# Shaping a minibinder against Mb0601

A phenylalanine in a loop, just past the end of a helix, is the landmark of this site on Mb0601, an uncharacterized HTH-type transcriptional regulator from Mycobacterium bovis. Much of the remaining site is nonpolar helix surface, dotted with arginines. Facing it is a three-helix minibinder of 69 residues. The structures and binding effects below are plausible, but they are computed rather than measured.

Target sequence: MALQPVTRRSVPEEVFEQIATDVLTGEMPPGEALPSERRLAELLGVSRPAVREALKRLSAAGLVEVRQGDVTTVRDFRRHAGLDLLPRLLFRNGELDISVVRSILEARLRNFPKVAELAAERNEPELAELLQDSLRALDTEEDPIVWQRHTLDFWDHVVDSAGSIVDRLMYNAFRAAYEPTLAALTTTMTAAAKRPSDYRKLADAICSGDPTGAKKAAQDLLELANTSLMAVLVSQASRQ

Starting binder: SEQQEALDSIFDYFTKEYGSTPKKVKALRKVLSVASEVMDEHPEEKDAPIVFEAVSLLLFLYFLIVKHF

Backbone model:
């Protein structure tokens, strides 16, 4: 078997990216008719079949509407696109979109504390044992990256106990994107980054069935990094 | 410096693992510019947890950009 690395992008994908950028920046506002397939192929220097494939993908993404009779129109992506649009909103025109970053960070600060609150409300005996095991791992682990992986296991247990399939799926998506980044940090960050007492406060609130305390402890755990990051992003944007 | 070495190490890791097209490099440079300033604003050892988590969140945002989640 001779598996090969996936190549960067095909021509239809590049056409998709250019049109999507114009839709998302407002260069092509909702309701605007796109040029014909032939005209797009001329403007972009590509084949008409590549344009056709790109338009099919744009329609599936909720960015355009392909109608019988040839006229393709721009859709209001805020009403028609899904969550998979988020990466494209996050980095546009060579810049991080501050309002999108803020929205992501605010969701993080709403969702994790609420999950902890729900776990404390349910107060399942099995969770207490799992969280005590997690605390022991956090207390004894010397490698700061493995320590961080233990915090992800901690949250995995809390999410299970909250009893929400939506929160479970959201956590799975978060972890799949977050956990790989930890490898980049192994040789460059200090052991002082560990926060075992903060996790003990959170676990104690959950295990004692204190929903208000669990929510507060989770907010305190997560809030300072959010605040620091947003302050820098706002400052950098004002200096452009 | 230790800070610049850390940023260089992160840059090398991500370009090796996820590629170095002009768009990816530009996004990574913006993310690391924010990370560098977070480190500058929190130089003391007592702030290491804030810095670590903020940088980890920035790299999470970069991962979203390059993987099209």
């Amino acid at each position: 078997m001779a598996l090969q690395p996936v190549t960067r992008r095909s021509v239809p994908e590049e056409v998709f990216e250019q049109i999507a950028t114009d839709v998302l920046t407002g260069e092509m506002p909702p309701g605007e008719a796109l040029p014909s397939e032939r005209r797009l192929a001329e403007l972009l220097g590509v084949s008409r079949p590549a344009v056709r494939e790109a338009l099919k993908r744009l329609s599936a993404a909720g960015l355009v509407e392909v109608r019988q009779g040839d006229v393709t129109t721009v859709r209001d992506f805020r009403r028609h696109a899904g969550l998979d649009l988020l990466p494209r909103l996050l980095f546009r025109n060579g810049e991080l979109d501050i309002s999108v970053v803020r929205s992501i960070l605010e969701a993080r600060l709403r969702n994790f504390p609420k999950v902890a609150e729900l776990a404390a409300e349910r107060n399942e005996p099995e969770l207490a044992e799992l969280l005590q095991d997690s605390l022991r791992a956090l207390d004894t682990e010397e490698d700061p990256i493995v320590w961080q992986r233990h915090t992800l296991d901690f949250w995995d247990h809390v999410v299970d106990s909250a009893g929400s399939i939506v929160d479970r799926l959201m956590y799975n998506a978060f972890r799949a994107a977050y956990e790989p980044t930890l490898a980049a940090l192994t040789t460059t960050m200090t052991a002082a980054a560990k926060r075992p007492s903060d996790y003990r406060k959170l676990a104690d609130a959950i295990c004692s069935g204190d929903p208000t305390g669990a929510k507060k402890a989770a907010q305190d755990l997560l809030e300072l990094a959010n605040t620091s990051l947003m302050a820098v992003l706002v400052s950098q944007a004002s200096r452009q | 410096s230790e800070q610049q070495e850390a940023l260089d190490s992160i840059f090398d890791y991500f370009t090796k693992e996820y590629g170095s097209t002009p768009k990816k490099v530009k996004a990574l440079r913006k993310v690391l510019s924010v990370a560098s300033e977070v480190m500058d604003e929190h130089p003391e050892e007592k702030d290491a947890p804030i810095v670590f988590e903020a940088v980890s969140l920035l790299l999470f945002l970069y991962f979203l950009i390059v993987k099209h989640f």

Each round makes one or more swaps in the binder and compares the result with the working design, meaning the best variant so far.

## 1. E37D, F63L and I65W

The swaps under evaluation are E37D, F63L and I65W, and the result is a far looser predicted binder than the start. Beforehand, E37 on binder helix 2 touches target V232, hydrogen-bonds to Q236 and forms a salt bridge with R239. On helix 3, F63 rests on target A177 and P180, and I65 on target L90 and F91. The variant cannot be placed reliably, and no single swap can be blamed. The start remains the working design.

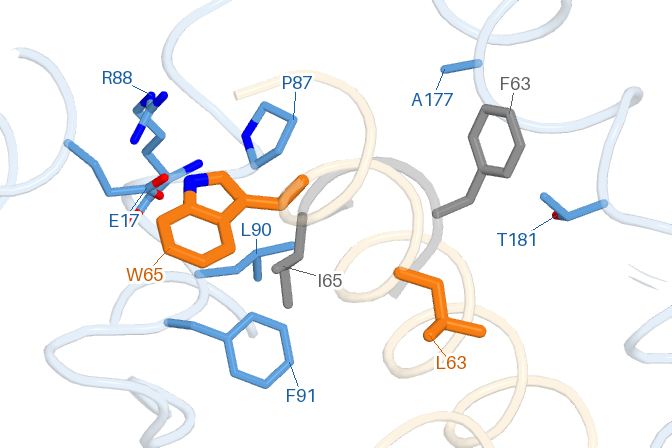
I65W and F63L near target L90, F91, A177 and T181, with old side chains gray, new ones orange and target residues blue. In every panel, a dashed line is a polar contact in that particular model; the text follows the consensus of the predictions, so the two can differ.

## 2. V51F

In the predictions, V51F appears to compromise binding severely. The helix 3 valine only grazes target M189, whereas phenylalanine presses against it. Elsewhere, binder F14 loses target T181, and contacts around target F91 reshuffle. The ring may be too bulky to fit without shifting the binder, so it is dropped.

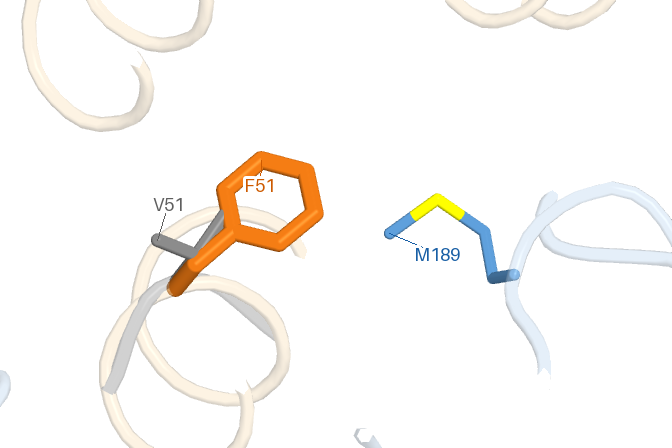
V51F beside target M189.

## 3. I65W

I65W alone renders the binder more potent in predicted binding. Tryptophan keeps the isoleucine's partners, target L90 and F91, and its broad ring plausibly covers that nonpolar patch better. Nearby, binder V31 gains contact with F91 as binder K26 and K30 leave it and hydrogen-bond to the target's N93 backbone and Q236, respectively. W65 joins the working design, and evidently does not explain round 1 by itself.

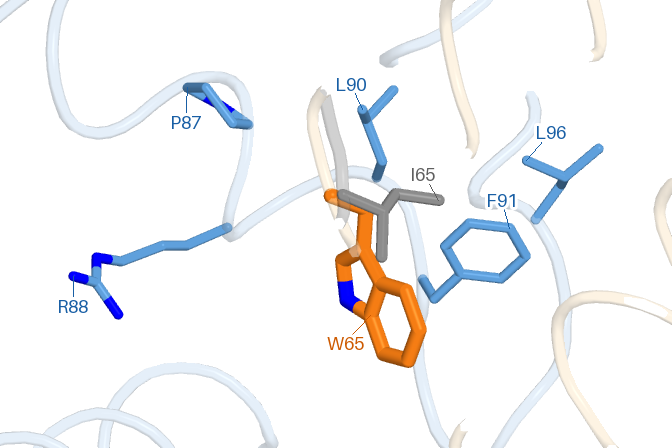
I65W among target P87, R88, L90, F91 and L96.

## 4. K26N, E53Y and W65R

Here it is K26N, E53Y and W65R being tested, and the modelled binder is far looser. In the working design, K26 meets the target loop at N93 and G94, E53 pairs with target R108 and R195, and W65 covers target L90 and F91. No dependable arrangement emerges for the variant. Removing an acid beside arginines could hurt, as could putting a charge on a nonpolar patch, but the effects cannot be separated. None is kept.

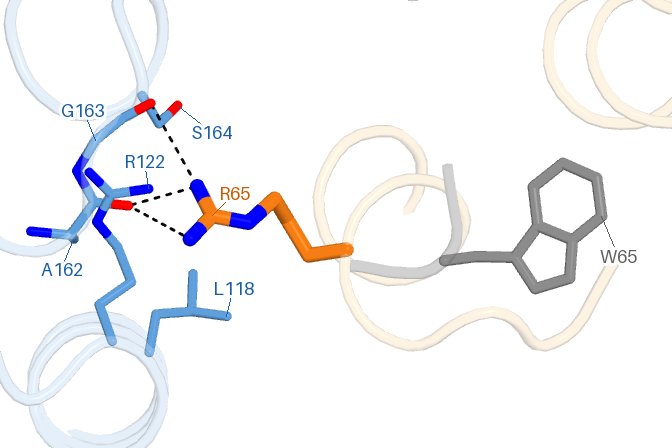
W65R, with the old binder laid onto the new pose, and target L118, R122, A162, G163 and S164.

## 5. V34H

By computation, V34H appears to weaken binding greatly. This helix 2 valine sits against target V232 and L233, and with histidine the binder's placement becomes uncertain. A larger, more polar ring probably suits that hydrophobic spot poorly. Valine stays.

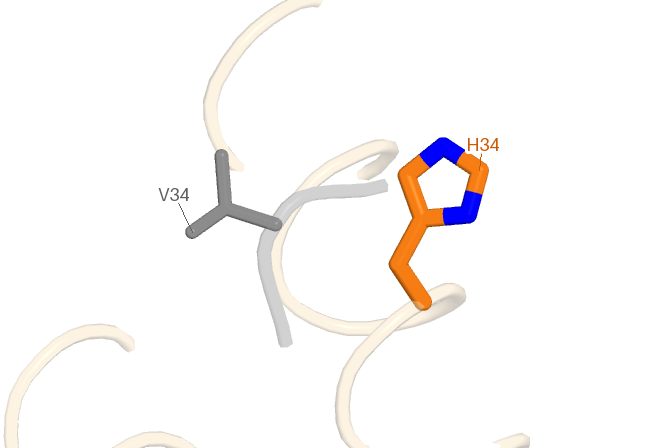
V34H, with the old binder laid onto the new pose and no target residue close enough to draw.

## 6. A54V

A54V leaves predicted binding neither stronger nor weaker. Alanine on helix 3 scarcely reaches target A225 and L229, while valine settles against both. However, binder H42 loses its hydrogen bond to target S228, so gains and losses may cancel. The working design keeps alanine.

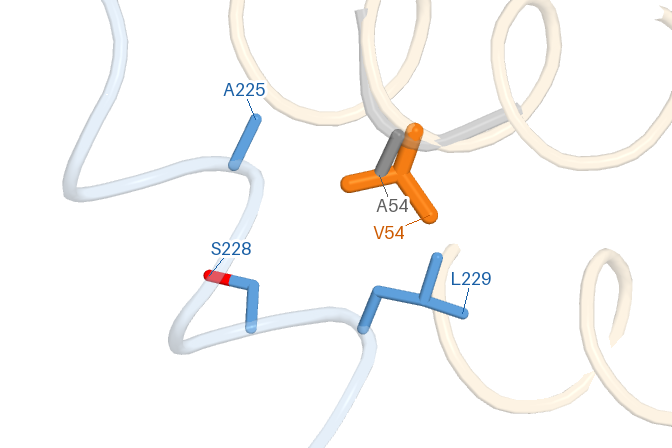
A54V beside target A225, S228 and L229.

## 7. K23H, K26Q and L61M

With K23H, K26Q and L61M under evaluation, the binder is predicted to be about as tight as before. Position 23 has little target contact either way. Glutamine at 26 stays against target G94 but gives up the hydrogen bond to N93. Methionine keeps the leucine's hydrophobic partners, target L90, V101 and I104, and adds L105. The trade brings no net benefit and is not carried forward.

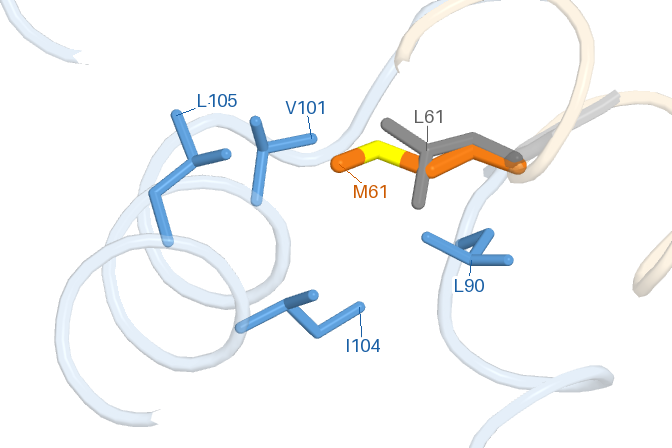
L61M among target L90, V101, I104 and L105.

## 8. K30H

According to the model, K30H appears to boost binding. The helix 2 lysine forms a salt bridge with target E95 and a hydrogen bond with Q236. Histidine gives up both, lying against E95 and L96 and hydrogen-bonding to the L96 backbone. Binder V31 and L61 also gain contact with L96. A snugger fit to this loop seems to outweigh the losses, which include binder E53's salt bridge to target R108. H30 is kept.

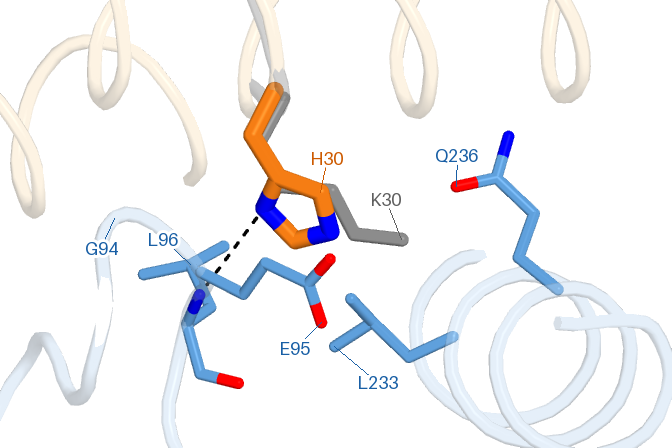
K30H with target G94, E95, L96, L233 and Q236.

## 9. H68A

H68A renders the binder neither more nor less potent in the prediction. Histidine, at the end of helix 3, leans on target P87, while alanine touches R88 and makes a backbone hydrogen bond to it. The ring looks dispensable, but the working design is unchanged.

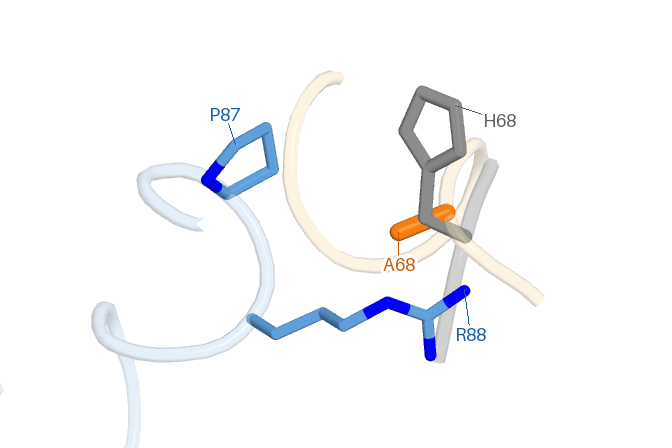
H68A beside target P87 and R88.

## 10. E37V

Next comes E37V, and the binder is expected to hold about as tightly as the working design. Valine preserves the contact with target V232 but loses the hydrogen bond to Q236 and the salt bridge to R239. Those polar links may be worth little, as is common where water competes for them. Glutamate stays.

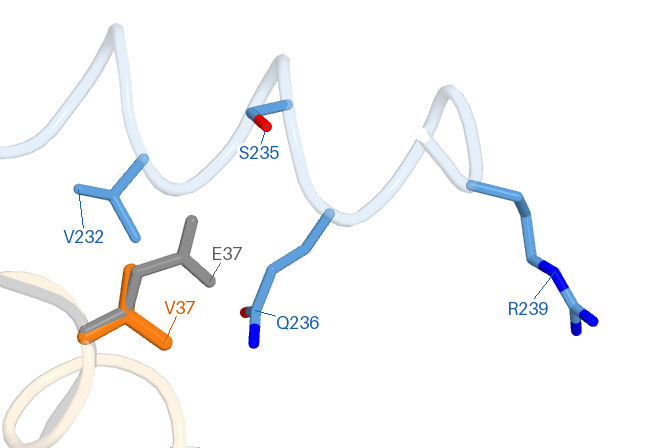
E37V with target V232, S235, Q236 and R239.

## 11. F63L, H68A and F69Q

Together, F63L, H68A and F69Q appear to improve computed binding slightly. Leucine covers target A177 and P180 as phenylalanine does, and A68 trades contact with target P87 for a backbone hydrogen bond to R88. At the binder's tip, Q69 retains a backbone hydrogen bond to target R9 without the ring's packing. All three are carried forward, with no individual credit.

Since F63L is tolerated here, suspicion for round 1 shifts toward E37D or that particular combination.

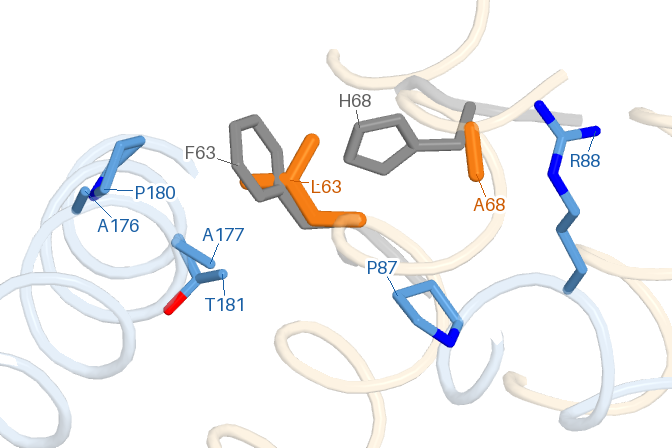
F63L and H68A with target P87, R88, A177 and P180.

## 12. L59V

L59V makes the binder no more and no less potent in the model. Both side chains reach from helix 3 to target T181 and L185, suggesting that a smaller hydrophobic residue suffices. Leucine is retained.

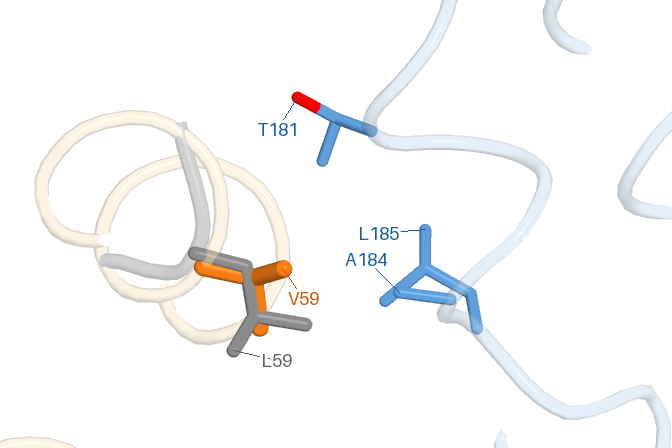
L59V beside target T181, A184 and L185.

## 13. L61I

The swap being weighed is L61I, and predicted binding is about as tight as before. Isoleucine holds target L90 and V101 but loses I104. Along with the methionine in round 7, this suggests that the patch accepts several nonpolar shapes. L61 stays.

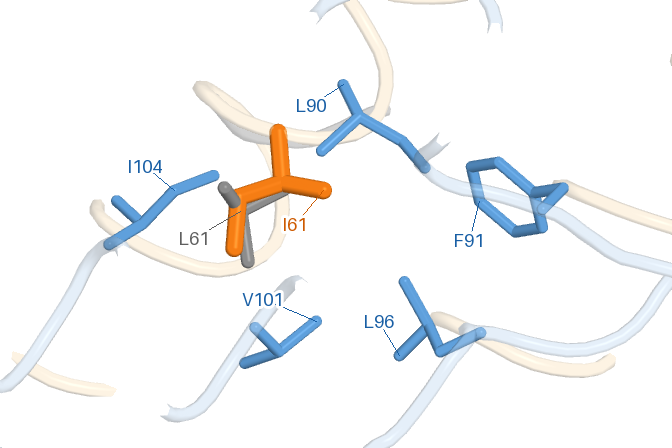
L61I among target L90, F91, L96, V101 and I104.

## 14. A27T, A48H and L63T

In the calculations, A27T, A48H and L63T appear to compromise binding. Position 27 still touches target F91. Histidine at 48 moves from target A192 to A191, hydrogen-bonding to its backbone, and threonine at 63 leaves target A177 and P180 for T181. Binder V31 and V34 also lose target L96 and V232, respectively. Each swap adds polarity at a nonpolar contact, which may be the cost, but none is isolated. All are discarded.

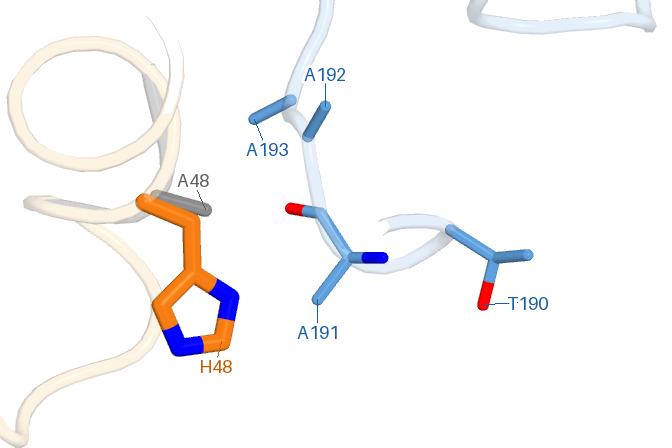
A48H beside target T190, A191, A192 and A193.

## 15. Y13D

Y13D leaves the binder's expected potency about level. The helix 1 tyrosine lies across target A183 and A184, whereas aspartate only brushes A184. The contacts do not explain why losing the ring costs so little. Tyrosine remains.

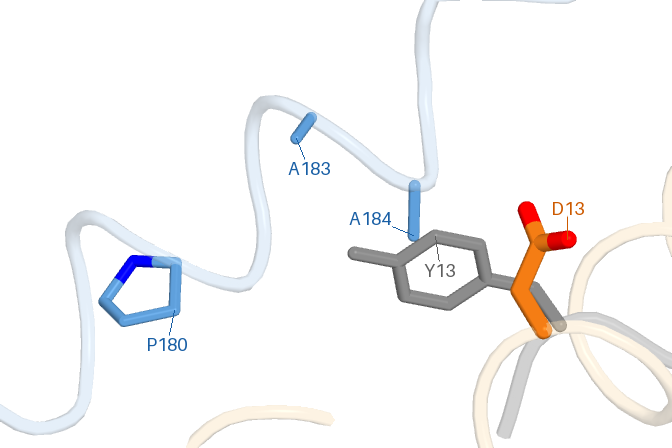
Y13D near target P180, A183 and A184.

## 16. P49G

It is P49G on test, and the modelled binder is about as tight as the working design. Proline, early in helix 3, rests against target A193 and R195, while glycine merely skims that loop. This packing apparently contributes little. The swap is not adopted.

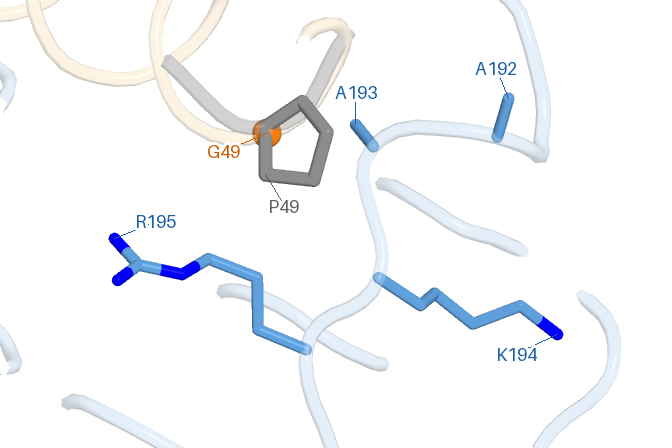
P49G with target A192, A193, K194 and R195.

## 17. F60M

As predicted here, F60M appears to be neutral. Methionine reaches the same target residues from helix 3 as phenylalanine: F174, A177 and Y178. Despite those aromatic neighbours, a flexible nonpolar chain seems to serve as well as a ring. F60 stays.

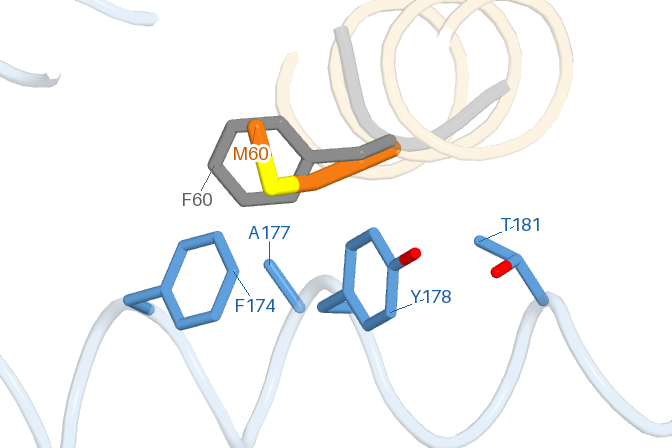
F60M among target F174, A177, Y178 and T181.

## What this target wants

The best design comes from round 11 and carries K30H, F63L, I65W, H68A and F69Q. It is predicted to bind far better than the start, with a confidently modelled interface.

Final binder: SEQQEALDSIFDYFTKEYGSTPKKVKALRHVLSVASEVMDEHPEEKDAPIVFEAVSLLLFLYLLWVKAQ

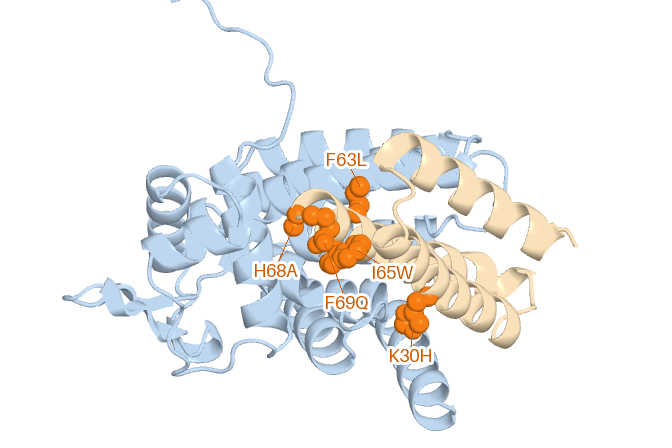
The whole final complex, with the target pale blue, the binder pale orange and side chains that differ from the start as orange spheres.

The predictions favor a close fit around target L90 to L96. That means a broad aromatic at binder position 65 against L90 and F91, and histidine at 30, bonded to the L96 backbone.

Binder helix 3 supplies most of the remaining surface, including F52, L59, F60, L61 and L63, while E53 pairs with target R195. Positions 59, 60, 61 and 63 each accept more than one hydrophobic side chain. Positions 13, 37, 49, 54 and 68 tolerate the single swaps tried.

The predictions also favor keeping compact valines at 34 and 51, and avoiding histidine at the former and phenylalanine at the latter. Less certainly, because the swaps come in groups, they argue against aspartate at 37, replacing the acid at 53, and polar or charged residues at the nonpolar contacts made by 27, 48, 63 and 65.